Engineer: The target is the Clp protease adapter protein ClpS: MANLPNTTRPADHDTALKPEVAKPKLPPMFKVLLLNDDYTPMEFVVECIERFFNKSREQATQIMLKVHTEGVAVCGVYPQDIAETKMNQVLNYAKAQQHPLQCVVEPA

The starting binder is an antibody Fv: VH: QVQLVQSGAEVKKPGASVKVSCKASGYTFTKFQMHWVRQAPGQGLEWMGYIILRVGVANYHQNFKDRVTMTRDTSISTAYMELSRLRSDDTAVYYCARHGLLGYGDKNEFPWGQGTTVTVSS VL: DIVMSQSPSSLSASVGDRVTITCKSSQSLLYSFFKKNVLAWYQQKPGKSPKLLIYWADTLESGVPDRFSGSGSGTDFTLTISSLQPEDFATYYCQQNKSFTTFGQGTKLEIK

Predicted structure:
Amino acid sequence: MANLPNTTRPADHDTALKPEVAKPKLPPMFKVLLLNDDYTPMEFVVECIERFFNKSREQATQIMLKVHTEGVAVCGVYPQDIAETKMNQVLNYAKAQQHPLQCVVEPA
Amino acid sequence: QVQLVQSGAEVKKPGASVKVSCKASGYTFTKFQMHWVRQAPGQGLEWMGYIILRVGVANYHQNFKDRVTMTRDTSISTAYMELSRLRSDDTAVYYCARHGLLGYGDKNEFPWGQGTTVTVSS
Amino acid sequence: DIVMSQSPSSLSASVGDRVTITCKSSQSLLYSFFKKNVLAWYQQKPGKSPKLLIYWADTLESGVPDRFSGSGSGTDFTLTISSLQPEDFATYYCQQNKSFTTFGQGTKLEIK
Repeated sequence: MANLPNTTRPADHDTALKPEVAKPKLPPMFKVLLLNDDYTPMEFVVECIERFFNKSREQATQIMLKVHTEGVAVCGVYPQDIAETKMNQVLNYAKAQQHPLQCVVEPA
Repeated sequence: QVQLVQSGAEVKKPGASVKVSCKASGYTFTKFQMHWVRQAPGQGLEWMGYIILRVGVANYHQNFKDRVTMTRDTSISTAYMELSRLRSDDTAVYYCARHGLLGYGDKNEFPWGQGTTVTVSS
Repeated sequence: DIVMSQSPSSLSASVGDRVTITCKSSQSLLYSFFKKNVLAWYQQKPGKSPKLLIYWADTLESGVPDRFSGSGSGTDFTLTISSLQPEDFATYYCQQNKSFTTFGQGTKLEIK
């Protein structure tokens, strides 16, 4: 596996452009955060965490309690596209159930 | 310790806009929401809405939804409420407040700003 | 909106009296997860911002005299002042925070 730009190793003895196939960098990771709003029922917050972040009820309850006491808690860490998908799933579900729950994505 | 300090009194003509500021100190600004409540002379308290300070998303009471905008500048720990198309019945004292916890075991204080008098007259 | 109805709208009383103010909500304020009611009581004197007295229906805010107490559950709530003092003449508001925020209309407590 080459770490250089996407160029072929030449078949010949020529320097070919040992083209600088750069190693793929690991994708940057992002944390998905839930925010306290004082109105969203705690049972609904637990449900969101279970449903969208694959947590047990016990784990989801602990994360919800941290949202309540600290104002914010991390629900998971993902590559950017996945993190944004999870954020949007939470926001859309909360909106559909008429809750003001907010969710953001920040670099990990 | 925890303190909310609002901008000074305003006199406006009908049709104008007013923007009231609320500077917070003594706590982590973005941990909480900021609420706005007004009180017309001789009247009760009227909740206008709130803003989630970390993300700047606001929720407004139906009576104000078309005319109010709540914003913040987290770099100076300041929340803002702007009310447009002012009418004489918008004459009131406008308060910012940090409150409204659905908490288990929380011990948070519920500070209010000192109030900003807005007078709307021809 | 959850409607909050206070009674009485005004009340005359003497120093030393026991005073009771009631607040009714159109929906239960019980938050079942913590078994707490999301109701607060505020005191407001002319020209001043409201001052929190009671939260969670029955929990006294720090620095508030213990002659103030709150009780009730569900839809019916009471603020009690056990022995009225001169500084207690003010307007009192209940507030719900379960479904956004609504205030009662206020109860003006005047000296008799």

Where does it sit?

Analyst: Every structure and outcome here is computed, not measured. Numbering runs sequentially along each chain; H: and L: mark the heavy and light chains, and target residues have no prefix. Both chains surround Tyr39 in the Asn36–Pro41 loop. The heavy chain also reaches Leu35, His68, Gln102 and Glu106, while CDR-L1 covers the helical residues Met42, Glu43, Met64 and Leu65. We compare each mutant with the template, the best design so far.

Engineer: Would H:Y50L strengthen the grip on the target?

Analyst: No, the predicted grip is far weaker. In CDR-H2, H:Tyr50 rests against Tyr39. Leucine may be a poor substitute for that ring, but the mutant cannot be placed reliably, so its contacts are unknown.

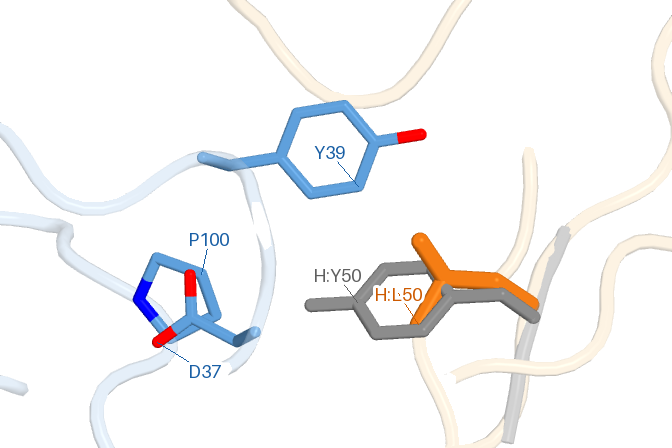
H:Y50L overlaid on the template's pose near Asp37, Tyr39 and Pro100, with the old side chain gray, the new orange and target residues blue. These views use one predicted model apiece and draw its polar contacts as dashes; some don't hold up in repeat predictions, and the text doesn't count them.

Engineer: With H:L101I and L:S32D together, is binding stronger or weaker?

Analyst: Weaker, in the prediction. H:Leu101 in CDR-H3 leans on Asp38, and L:Ser32 in CDR-L1 hydrogen-bonds to Glu43. Neither replacement keeps a steady contact, and the binder shifts. Aspartate may repel Glu43, though either edit could be responsible.

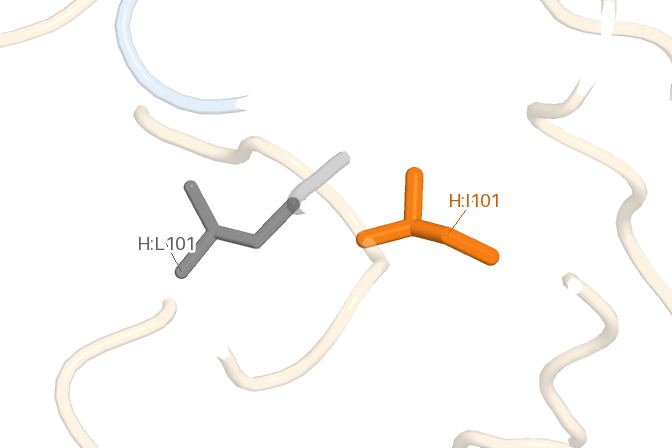
H:L101I, with the template overlaid on the new pose.

Engineer: Does the mutant with H:H99M and L:F34W hold on as well as before?

Analyst: Yes, and it is predicted to hold better, so both edits enter the template. H:Met99 in CDR-H3 only grazes Asp38, like the histidine. L:Trp34 in CDR-L1 keeps phenylalanine's contacts with Met42 and Leu65. Its larger ring may cover that hydrophobic patch more fully, but neither edit can be credited alone.

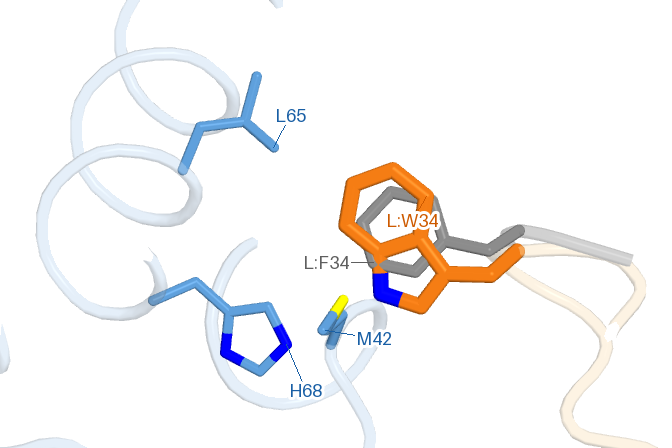
L:F34W with Met42, Leu65 and His68.

Engineer: Would H:D106N with L:Y31I tighten the grip?

Analyst: No, the modelled grip weakens. L:Tyr31 in CDR-L1 lies against Pro41 and Met42 and hydrogen-bonds to the Met42 backbone; isoleucine keeps only the Met42 packing. In CDR-H3, H:Asn106 loses aspartate's faint touch on Thr69. The binder shifts, also losing hydrogen bonds to Thr69 and Glu43, and the edits' effects cannot be separated.

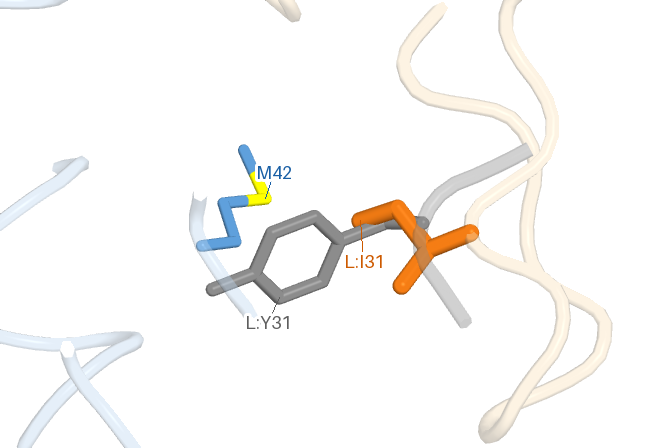
L:Y31I beside Met42, with the template overlaid on the new pose.

Engineer: Stronger or weaker for H:Y104F?

Analyst: Neither; predicted binding is about equal, and the template stays. H:Tyr104 in CDR-H3 touches Leu65 and Thr69, whereas phenylalanine, lacking the hydroxyl, finds no lasting partner. Those contacts seem to contribute little.

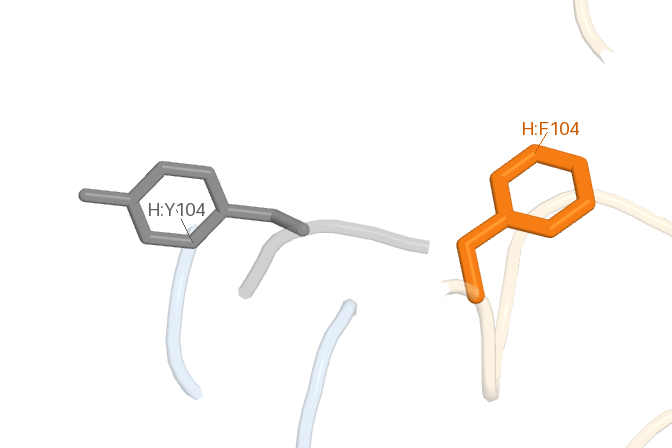
H:Y104F, with the template overlaid on the new pose.

Engineer: With H:G100N and H:G103K, does the binder hold on as well?

Analyst: No, its computed hold is much poorer. These CDR-H3 glycines skim Asp38 and His68, respectively. H:Asn100 now meets Thr69, while H:Lys103 has no stable contact. The pose moves, H:Gln33 loses Asn36 and Asp37, and H:Arg54 approaches the target's similarly charged Lys31. The loop may need the smallness or flexibility of one or both glycines.

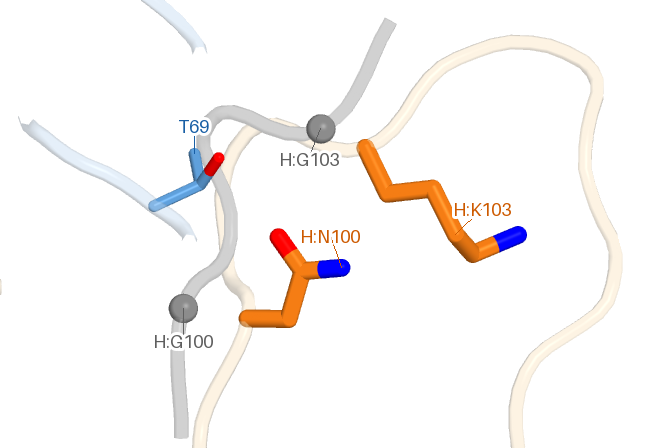
H:G100N and H:G103K with Thr69, the template overlaid on the new pose.

Engineer: Would H:Y50W strengthen binding?

Analyst: No, it is expected to weaken it. Tryptophan contacts Asn36, Asp37 and Asp38 and hydrogen-bonds to Asp38, but in a different pose, without tyrosine's packing against Tyr39. Since leucine also loses, tyrosine's size and shape seem to suit this spot.

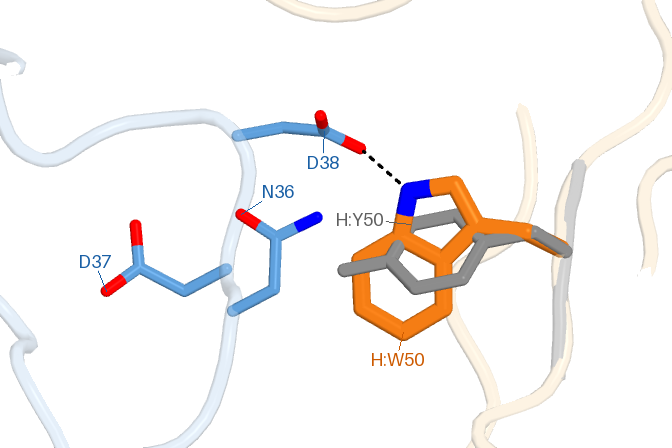
H:Y50W with Asn36, Asp37 and Asp38, the template overlaid on the new pose.

Engineer: Which word fits L:F100G, stronger or weaker?

Analyst: Weaker, as modelled. L:Phe100 in CDR-L3 sits against Tyr39 and Pro100. With glycine, the binder docks differently and forms a backbone-to-backbone hydrogen bond with Asp38, which apparently cannot make up for the missing ring.

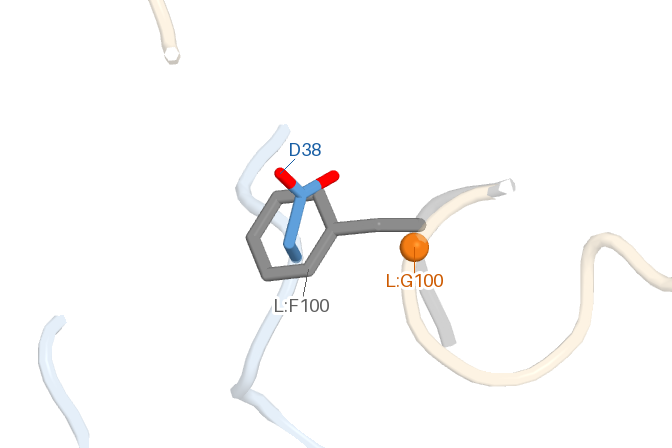
L:F100G beside Asp38, with the template overlaid on the new pose.

Engineer: Does the L:F33R mutant still hold on as well?

Analyst: Yes, about as well by prediction, so the template is unchanged. L:Phe33 in CDR-L1 covers Met42, Glu43 and Met64. Arginine keeps only Glu43 and comes near the positive Arg57. Hydrogen bonds to Met42 and Glu43 disappear, but new ones from H:His35 to Asp38 and from L:Tyr31 to the Tyr39 backbone may compensate.

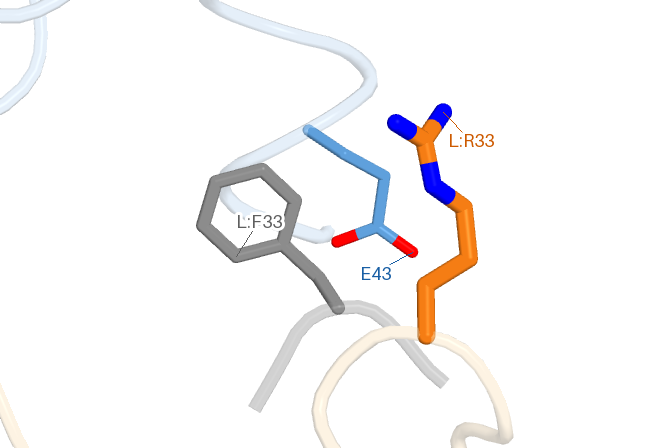
L:F33R beside Glu43, with the template overlaid on the new pose.

Engineer: Would L:Y31F improve the grip?

Analyst: No, the computed grip is weaker. Removing the hydroxyl removes the hydrogen bond to the Met42 backbone, and the ring leaves Pro41 to lie among Met42, Glu43, Thr61 and Met64. Together with the isoleucine mutant, this suggests that a purely hydrophobic side chain is unsuited here.

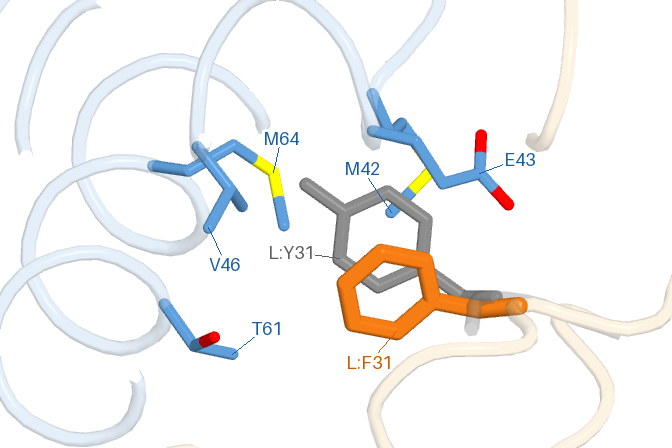
L:Y31F with Met42, Glu43, Val46, Thr61 and Met64, the template overlaid on the new pose.

Engineer: And L:Y31E, stronger or weaker?

Analyst: Stronger in the prediction, and it joins the template. Glutamate gives up tyrosine's contacts with Pro41 and Met42 and sits near the negative Glu43, while H:Tyr104 loses Leu65. The position may prefer a polar group, but these contacts do not explain the gain.

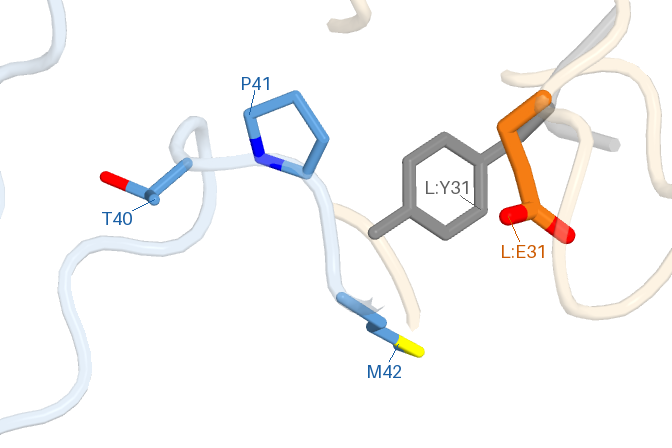
L:Y31E with Thr40, Pro41 and Met42.

Engineer: Does the binder keep its hold with L:N97K?

Analyst: No, it is predicted to hold far less well. L:Asn97 in CDR-L3 just brushes Asp38 and Tyr39. Lysine presses against Tyr39, and the hydrogen bond from L:Thr101 to that residue vanishes. The long, charged side chain probably disturbs the fit around Tyr39.

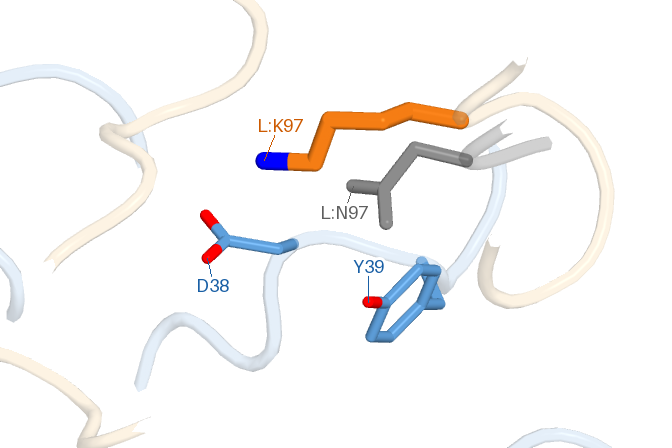
L:N97K with Asp38 and Tyr39.

Engineer: Would L:F33R strengthen the grip now that the template carries L:Glu31?

Analyst: No, here it weakens the modelled grip. Arginine contacts Met42 and Glu43, but loses phenylalanine's Met64 packing and backbone hydrogen bond to Glu43, and again nears Arg57. Added heavy-chain contacts with Asp37, Leu65 and His68 apparently fall short of compensating. An edit's effect can depend on its neighbours.

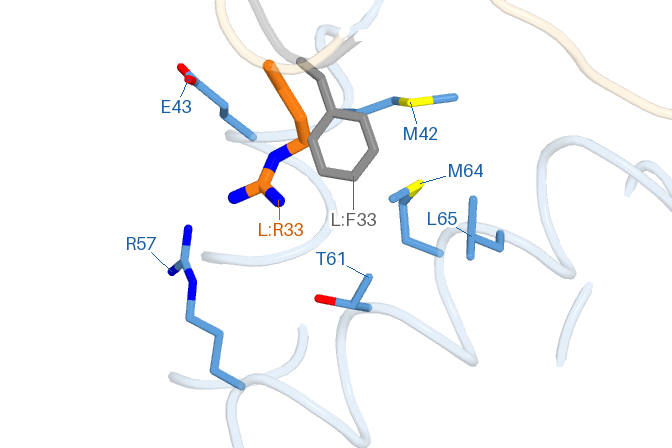
L:F33R with Met42, Glu43, Arg57, Thr61, Met64 and Leu65.

Engineer: Is binding stronger or weaker with L:V38L?

Analyst: Stronger, as computed, so the template takes it. Neither valine nor leucine at this CDR-L1 position touches the target consistently. However, H:Tyr50 and H:Ile52 now pack against Asp37, and H:Tyr50 hydrogen-bonds to its backbone. The larger side chain may act indirectly, by adjusting how the binder's loops sit.

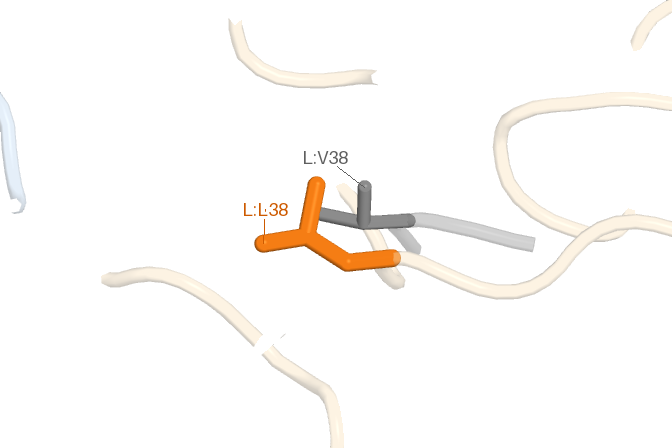
L:V38L, with no target residue near enough to show.

Engineer: Does the mutant with L:S32R and L:T101W hold on as well as before?

Analyst: No, the predicted hold is far weaker. L:Arg32 scarcely reaches Glu43, and L:Trp101 in CDR-L3 makes no stable contact, so the serine and threonine hydrogen bonds to Glu43 and Tyr39 both go. The binder shifts, losing heavy-chain hydrogen bonds to Asp37 and Asp38. Either replacement may be too bulky.

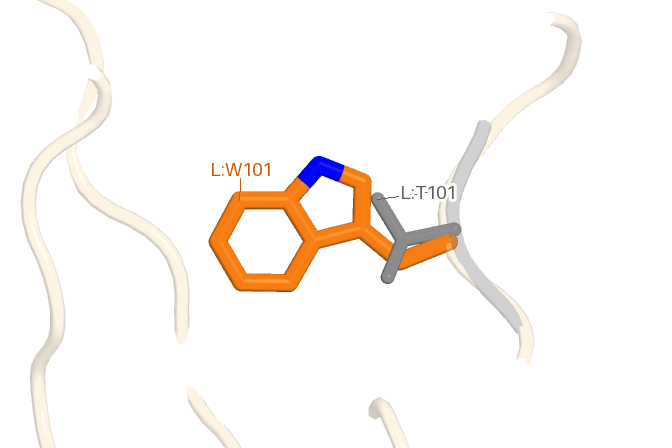
L:T101W, with the template overlaid on the new pose.

Engineer: Which design is best overall?

Analyst: The one carrying H:H99M, L:Y31E, L:F34W and L:V38L, predicted to bind far better than the start: VH: QVQLVQSGAEVKKPGASVKVSCKASGYTFTKFQMHWVRQAPGQGLEWMGYIILRVGVANYHQNFKDRVTMTRDTSISTAYMELSRLRSDDTAVYYCARMGLLGYGDKNEFPWGQGTTVTVSS VL: DIVMSQSPSSLSASVGDRVTITCKSSQSLLESFWKKNLLAWYQQKPGKSPKLLIYWADTLESGVPDRFSGSGSGTDFTLTISSLQPEDFATYYCQQNKSFTTFGQGTKLEIK

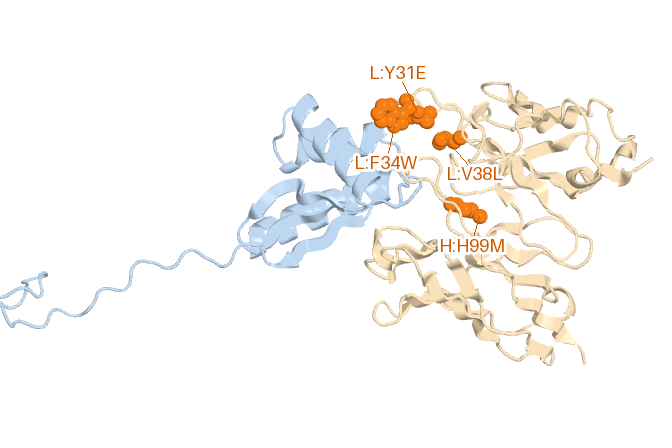
The final complex, with ClpS pale blue, the binder pale orange and side chains that differ from the start as orange spheres.

Engineer: What does this target want from a binder?

Analyst: The predictions favor a close fit around Tyr39, with tyrosine at H:50, phenylalanine at L:100, and hydrogen bonds from H:His35 and L:Thr101. Nearby, H:Gln33 bonds to the Asn36 backbone, hydrophobic CDR-H2 residues cover Leu35 and Gln102, and H:Arg54 pairs with Glu106.

At the Met42 patch, they favor aromatic L:Phe33 and L:Trp34, although the tryptophan's gain is shared with H:Met99, plus small, polar L:Ser32 facing Glu43. They also prefer L:Glu31 and L:Leu38, for reasons direct contacts do not reveal.

They disfavor swapping H:Tyr50 for leucine or tryptophan, removing the L:100 ring, lysine at L:97 and purely hydrophobic residues at L:31. Arginine at L:33 is neutral at best. Paired edits also caution against enlarging the glycines at H:100 and H:103 or the small hydroxyl residues at L:32 and L:101.